Mutations in a minibinder against an SH3 domain-containing protein

The binder covers a surface of loops and adjoining strand on an SH3 domain-containing protein from Puniceibacterium confluentis, where hydrophobic side chains lie among acidic ones. All structures and binding effects described here are computed, not measured.

Target sequence: MVGAAMMRAALLWMALAGAAGAQELPALFDVVRVSGDDVLNIRAEPSPQAEILGSLAPETTGVEVTALSADKGWGRLNVADAVGWVSMAYLAVHADTGQPLPQRFACFGNEPFWRVDAVQQGVTTVTMPGESDRSFATQTLLRSGNRRDTFGLTGYGLALILRREQCSDGMSDRLYGLSVDLVLPGPARLLSGCCTLQAGR

Starting binder, 86 residues: MSADEAFFGAYDRDFMRAFREFAASPGSAKMMLKALRREYRAVKEELFRNGGDPAEIRRLRAEARFLYKLIRFYKAYLREQAERSQ

The binder meets target Asp81 and the stretches Asn110–Arg115, Thr127–Gly130 and Gly170–Asp173 with its helices 3 and 4. Mutated positions are always the binder's. Each design is made from, and compared with, the current lead, initially the starting binder.

Design 1. With Tyr40 to His, Lys44 to Asp, Phe48 to Asp and Lys75 to Gln, predicted binding falls far below the current lead's. No reliable pose emerges. In the lead, Tyr40, Lys44 and Phe48 all lie against target Phe113, and Lys75 hydrogen-bonds to the backbone of target Gly170. Carboxylates probably suit that aromatic surface poorly, although no mutation is isolated.

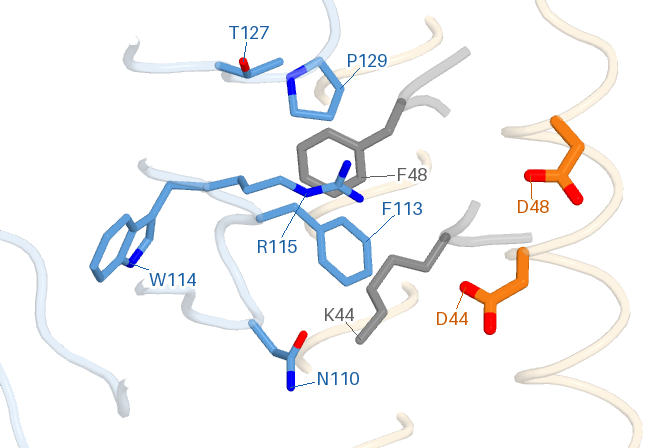
Phe48 to Asp and Lys44 to Asp, overlaid on the lead's pose near target Phe113, Trp114 and Pro129, with old side chains gray, new ones orange and target residues blue. The close-ups each come from a single predicted structure, whose polar contacts are dashed; the text goes by what most predictions agree on, which may be fewer bonds.

Design 2. If the binder takes on Arg61 to Thr, its engagement with the target is expected to be preserved. Arg61, in helix 4, hydrogen-bonds to the backbone of target Pro129, whereas the short threonine makes no lasting contact. That bond appears dispensable, and the lead stands.

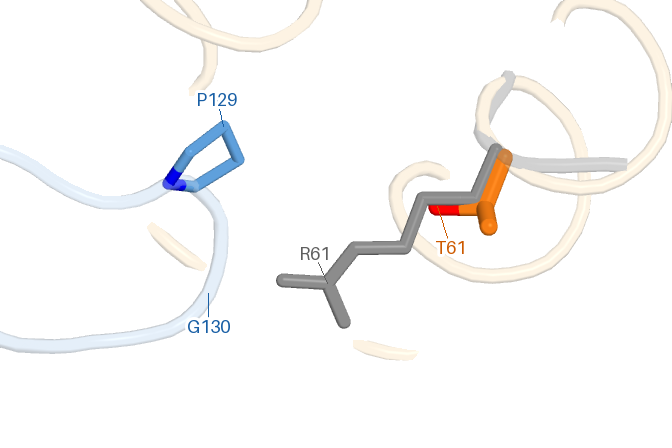
Arg61 to Thr beside target Pro129 and Gly130.

Design 3. With Tyr40 to Met, Lys44 to Gln and Ile71 to Leu in place, the binder is predicted to bind worse. Its placement is uncertain. Methionine cannot reproduce the hydrogen bond from Tyr40 to target Glu111, glutamine removes a charge beside target Phe113, and leucine reshapes a side chain touching target Met171. Any of these could contribute.

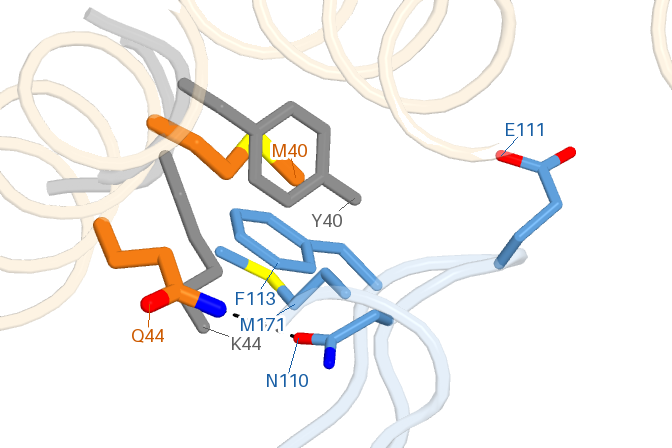
Tyr40 to Met and Lys44 to Gln near target Glu111, Phe113 and Met171.

Design 4. For Arg37 to His, Tyr40 to His and Phe48 to Gln, computed binding trails the current lead's by a wide margin. The complex has no dependable geometry. In the lead, Arg37 forms a salt bridge with target Asp173 and hydrogen-bonds to the Met171 backbone, while Phe48 rests against target Phe113, Trp114, Arg115, Thr127 and Pro129. The replacements plausibly sacrifice both reach and hydrophobic surface.

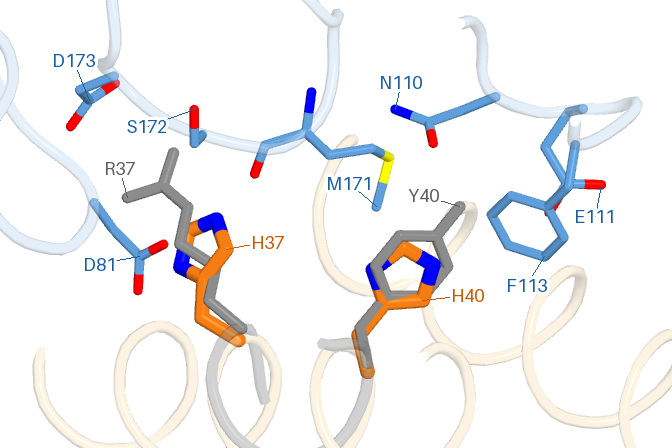
Tyr40 to His and Arg37 to His, overlaid on the lead's pose near target Glu111, Met171 and Asp173.

Design 5. Ile71 to Leu alone is predicted to impair engagement. Ile71 contacts target Met171, and the variant cannot be placed with confidence. Since both residues are hydrophobic, branching may matter here. This mutation could also account for the decline in design 3.

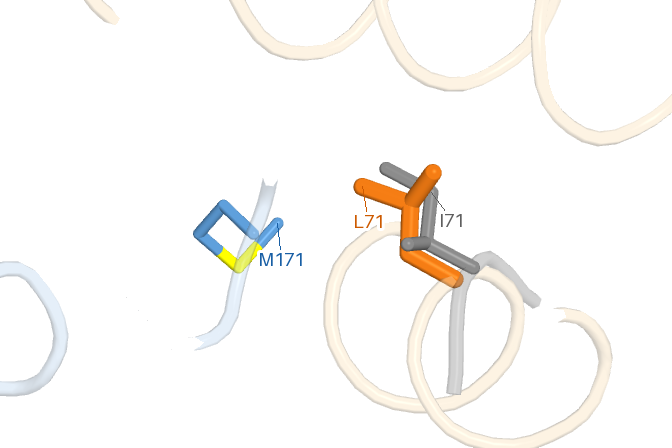
Ile71 to Leu beside target Met171.

Design 6. Carrying Tyr11 to Asn, Ser28 to Lys, Glu45 to Ala and Arg61 to His, the binder is expected to bind about as well as before. Positions 11, 28 and 45 make no persistent target contact in either form. His61 only grazes target Phe113 and Pro129, losing the backbone bond, while binder Lys44 gains a hydrogen bond to target Asn110. The lead is unchanged.

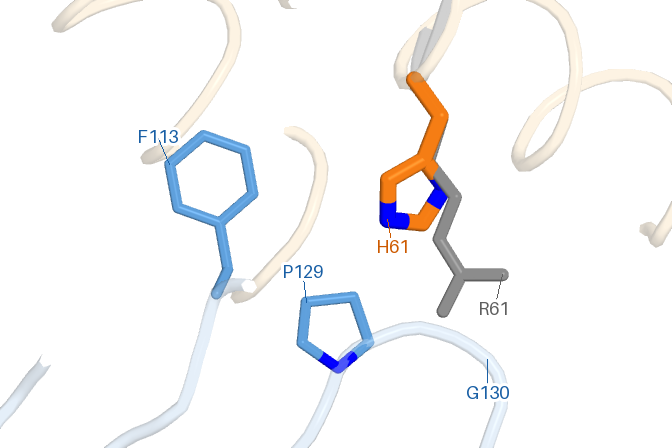
Arg61 to His near target Phe113, Pro129 and Gly130.

Design 7. With Arg37 to Lys, Arg41 to Asn, Leu47 to Phe and Arg65 to Asp, modelled binding falls short of the current lead's. The pose is unresolved. Asparagine cannot keep the Arg41 salt bridge to target Asp81, and Asp65 could repel target Glu111. Lysine offers fewer hydrogen-bond donors than arginine, and phenylalanine may crowd the site that Leu47 fills beside target Phe113 and Pro129.

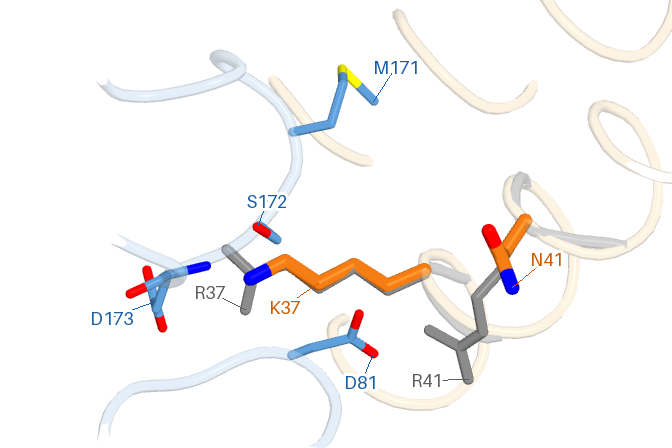
Arg37 to Lys and Arg41 to Asn, overlaid on the lead's pose near target Asp81 and Asp173.

Design 8. If Tyr68 changes to Met, engagement is predicted to be enhanced, and this design becomes the current lead. Both side chains contact target Glu111 and Met171. Binder Tyr40 switches its hydrogen bond from Glu111 to target Asn110, Lys44 also bonds to Asn110, and Arg65 forms a salt bridge with Glu111. The slimmer, flexible methionine may let its neighbors settle more favorably.

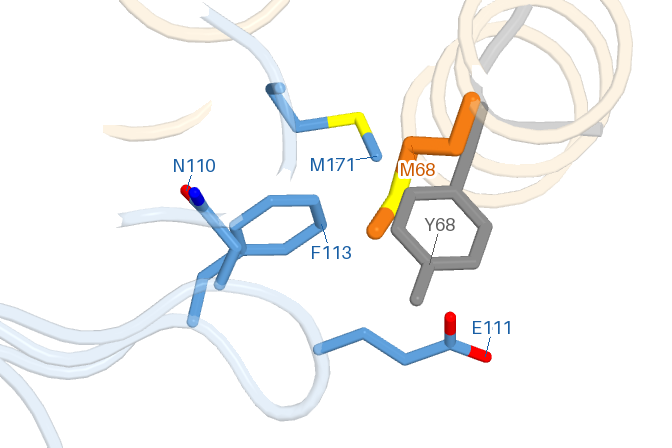
Tyr68 to Met near target Asn110, Glu111 and Met171.

Design 9. With Tyr40 to Arg, Leu47 to Asn and Lys75 to Gln, the binder is expected to bind far worse. No convincing pose is found. Charged and polar groups replace the ring and aliphatic chain that flank target Phe113, probably weakening hydrophobic burial, though the effect of Gln75 cannot be separated.

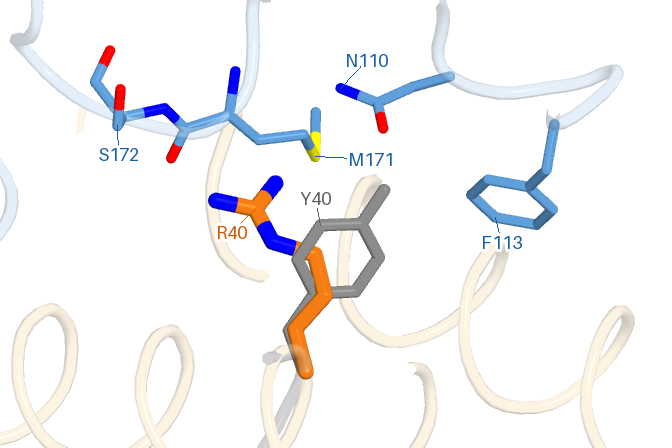
Tyr40 to Arg, overlaid on the lead's pose near target Asn110, Phe113 and Met171.

Design 10. For Met68 to Trp, predicted binding drops below the current lead's. Tryptophan still touches target Glu111 and Met171, but binder Tyr40 loses its bond to Asn110 and Arg72 loses contact with Met171. Together with design 8, this suggests that bulky rings at position 68 disturb their neighbors.

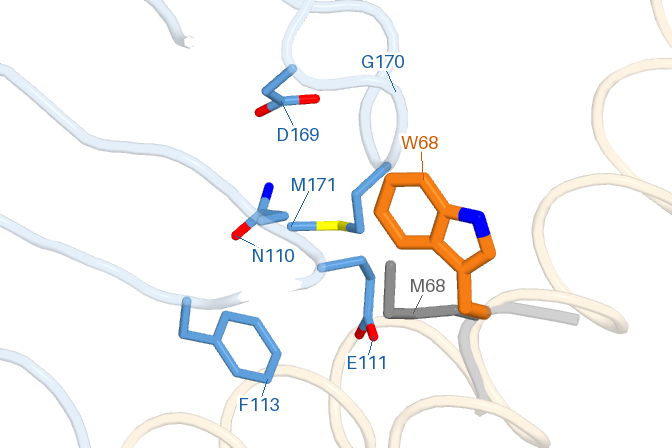
Met68 to Trp near target Asn110, Glu111 and Met171.

Design 11. Ile57 to Glu is predicted to leave engagement about the same. Isoleucine skims target Gly130, and glutamate skims Pro129 and Gly130, consistent with a tolerant position at the rim. The salt bridge from binder Arg65 to target Glu111 disappears without evident cost. The mutation is not retained at this step.

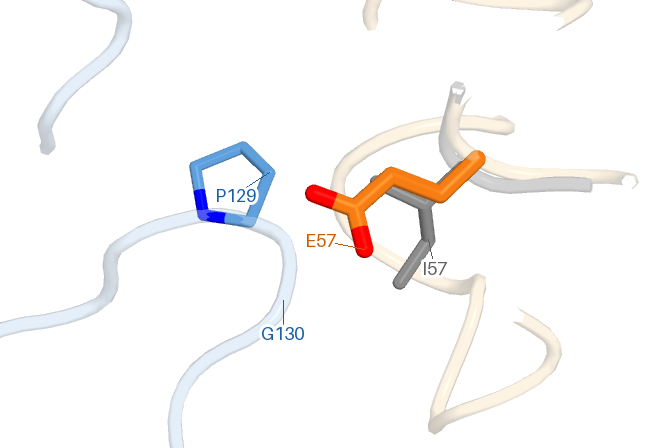
Ile57 to Glu beside target Pro129 and Gly130.

Design 12. With Lys44 to Leu, Phe48 to His and Lys75 to His, the binder is modelled as binding far worse. Leu44 keeps contact with target Phe113 but loses the Asn110 bond. His48 retreats to glancing contacts, and binder Tyr40 and Leu47 leave Phe113. His75 hydrogen-bonds to target Ser172 and Asp173, while binder Arg37 trades its Asp173 salt bridge for one with Asp81. The new polar contacts apparently cannot offset the loosened hydrophobic cluster.

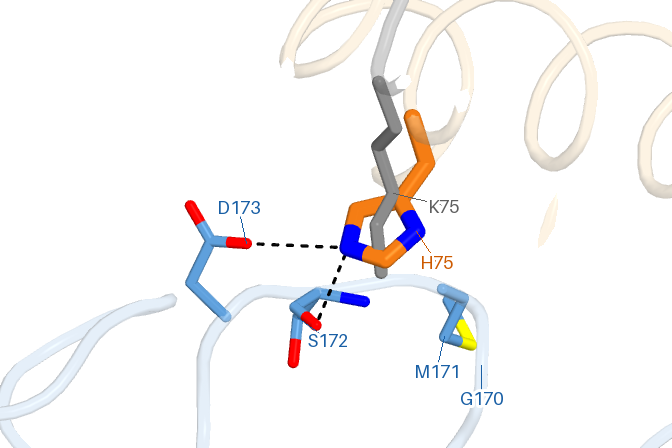
Lys75 to His near target Met171, Ser172 and Asp173.

Design 13. With Asp4 to Ser, Tyr40 to Trp and Ile57 to Glu, computed binding surpasses the current lead's, and all three mutations are carried forward. Trp40 exchanges a hydrogen bond to target Asn110 for close packing against it, while still covering Phe113 and Met171. Binder Met68 now reaches Asn110 and Lys75 reaches Met171, although Lys44 loses its Asn110 bond and approaches the like-charged target Arg115. Position 4 makes no stable contact and Glu57 alone was neutral, so the larger ring is the likeliest contributor, though not tested alone.

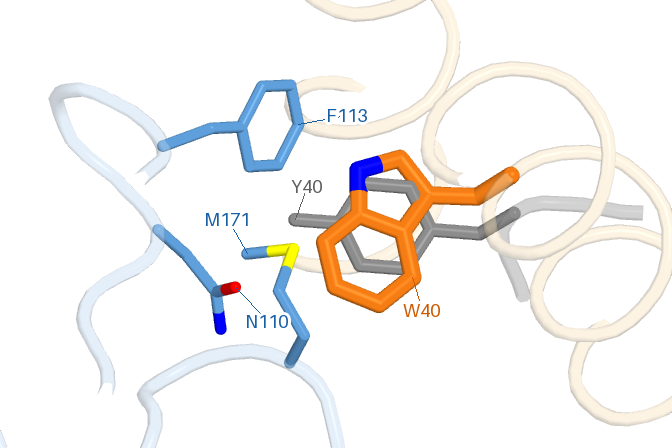
Tyr40 to Trp near target Asn110, Phe113 and Met171.

Design 14. If the binder takes on Trp40 to Tyr, Arg41 to Lys, Phe48 to Trp and Glu57 to Phe, engagement is predicted to suffer. Lys41 keeps the salt bridge to target Asp81, Trp48 extends to target Met128, and Phe57 lies against Pro129 and Gly130. However, position 40 no longer covers Asn110, and binder Glu45 and Arg61 lose their links to target Arg115 and Pro129. The added bulk may displace neighbors, or the smaller ring at position 40 may be responsible.

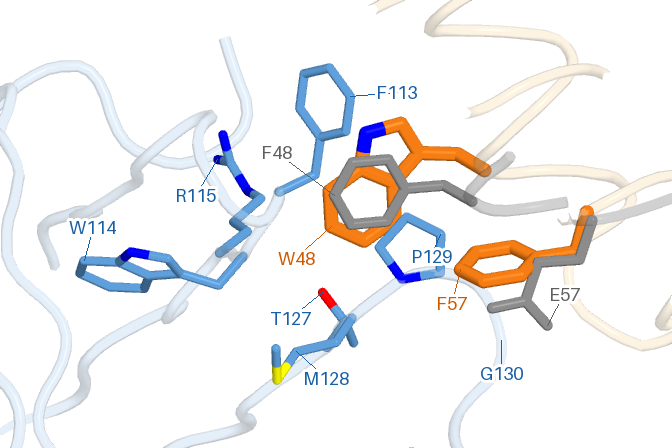
Phe48 to Trp and Glu57 to Phe near target Phe113, Met128, Pro129 and Gly130.

Design 15. With Asp14 to Glu, Phe19 to Tyr, Arg41 to Lys and Lys75 to Met, the binder is expected to bind better, and this design becomes the current lead. Positions 14 and 19, in helix 2, have no sustained target contact, and Lys41 preserves the salt bridge to target Asp81. Met75 gives up backbone hydrogen bonds to target Gly170 and Ser172 and nestles against Met171 and Ser172. A nonpolar chain may suit Met171 better, but no variant isolates this mutation.

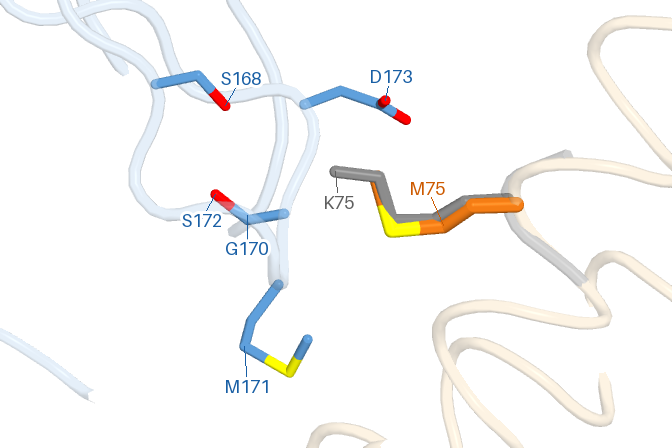
Lys75 to Met near target Gly170, Met171 and Ser172.

Design 15 is the best overall. It combines the mutations of designs 8, 13 and 15, has a confidently modelled interface, and is predicted to bind far better than the starting binder.

Final sequence: MSASEAFFGAYDREFMRAYREFAASPGSAKMMLKALRREWKAVKEELFRNGGDPAEERRLRAEARFLMKLIRFYMAYLREQAERSQ

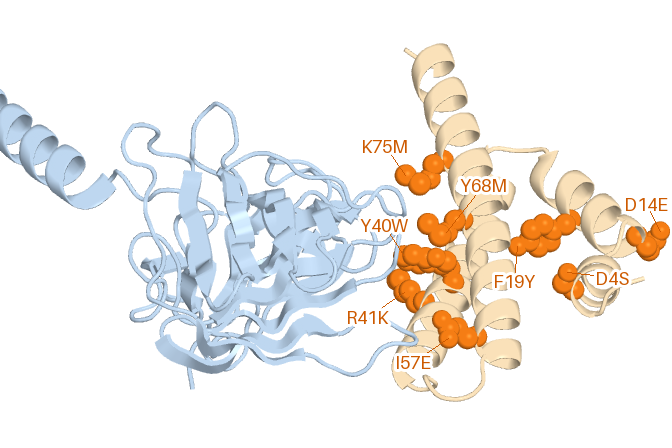
The final complex, with the target pale blue, the binder pale orange and side chains that differ from the start as orange spheres.

The predictions favor hydrophobic cover over target Phe113 and Met171. On the binder, this means a large aromatic, preferably tryptophan, at position 40, Leu47 and Phe48 around Phe113 and Pro129, and Met68, Ile71 and probably Met75 around Met171. At the edges, Arg37, a basic residue at 41 and Arg72 pair with target Asp173, Asp81 and Glu111, while positions 57 and 61 tolerate some change. The predictions disfavor bulky rings at 68, leucine at 71 and, on the evidence of combined mutations only, polar or charged replacements at 40, 47 and 48.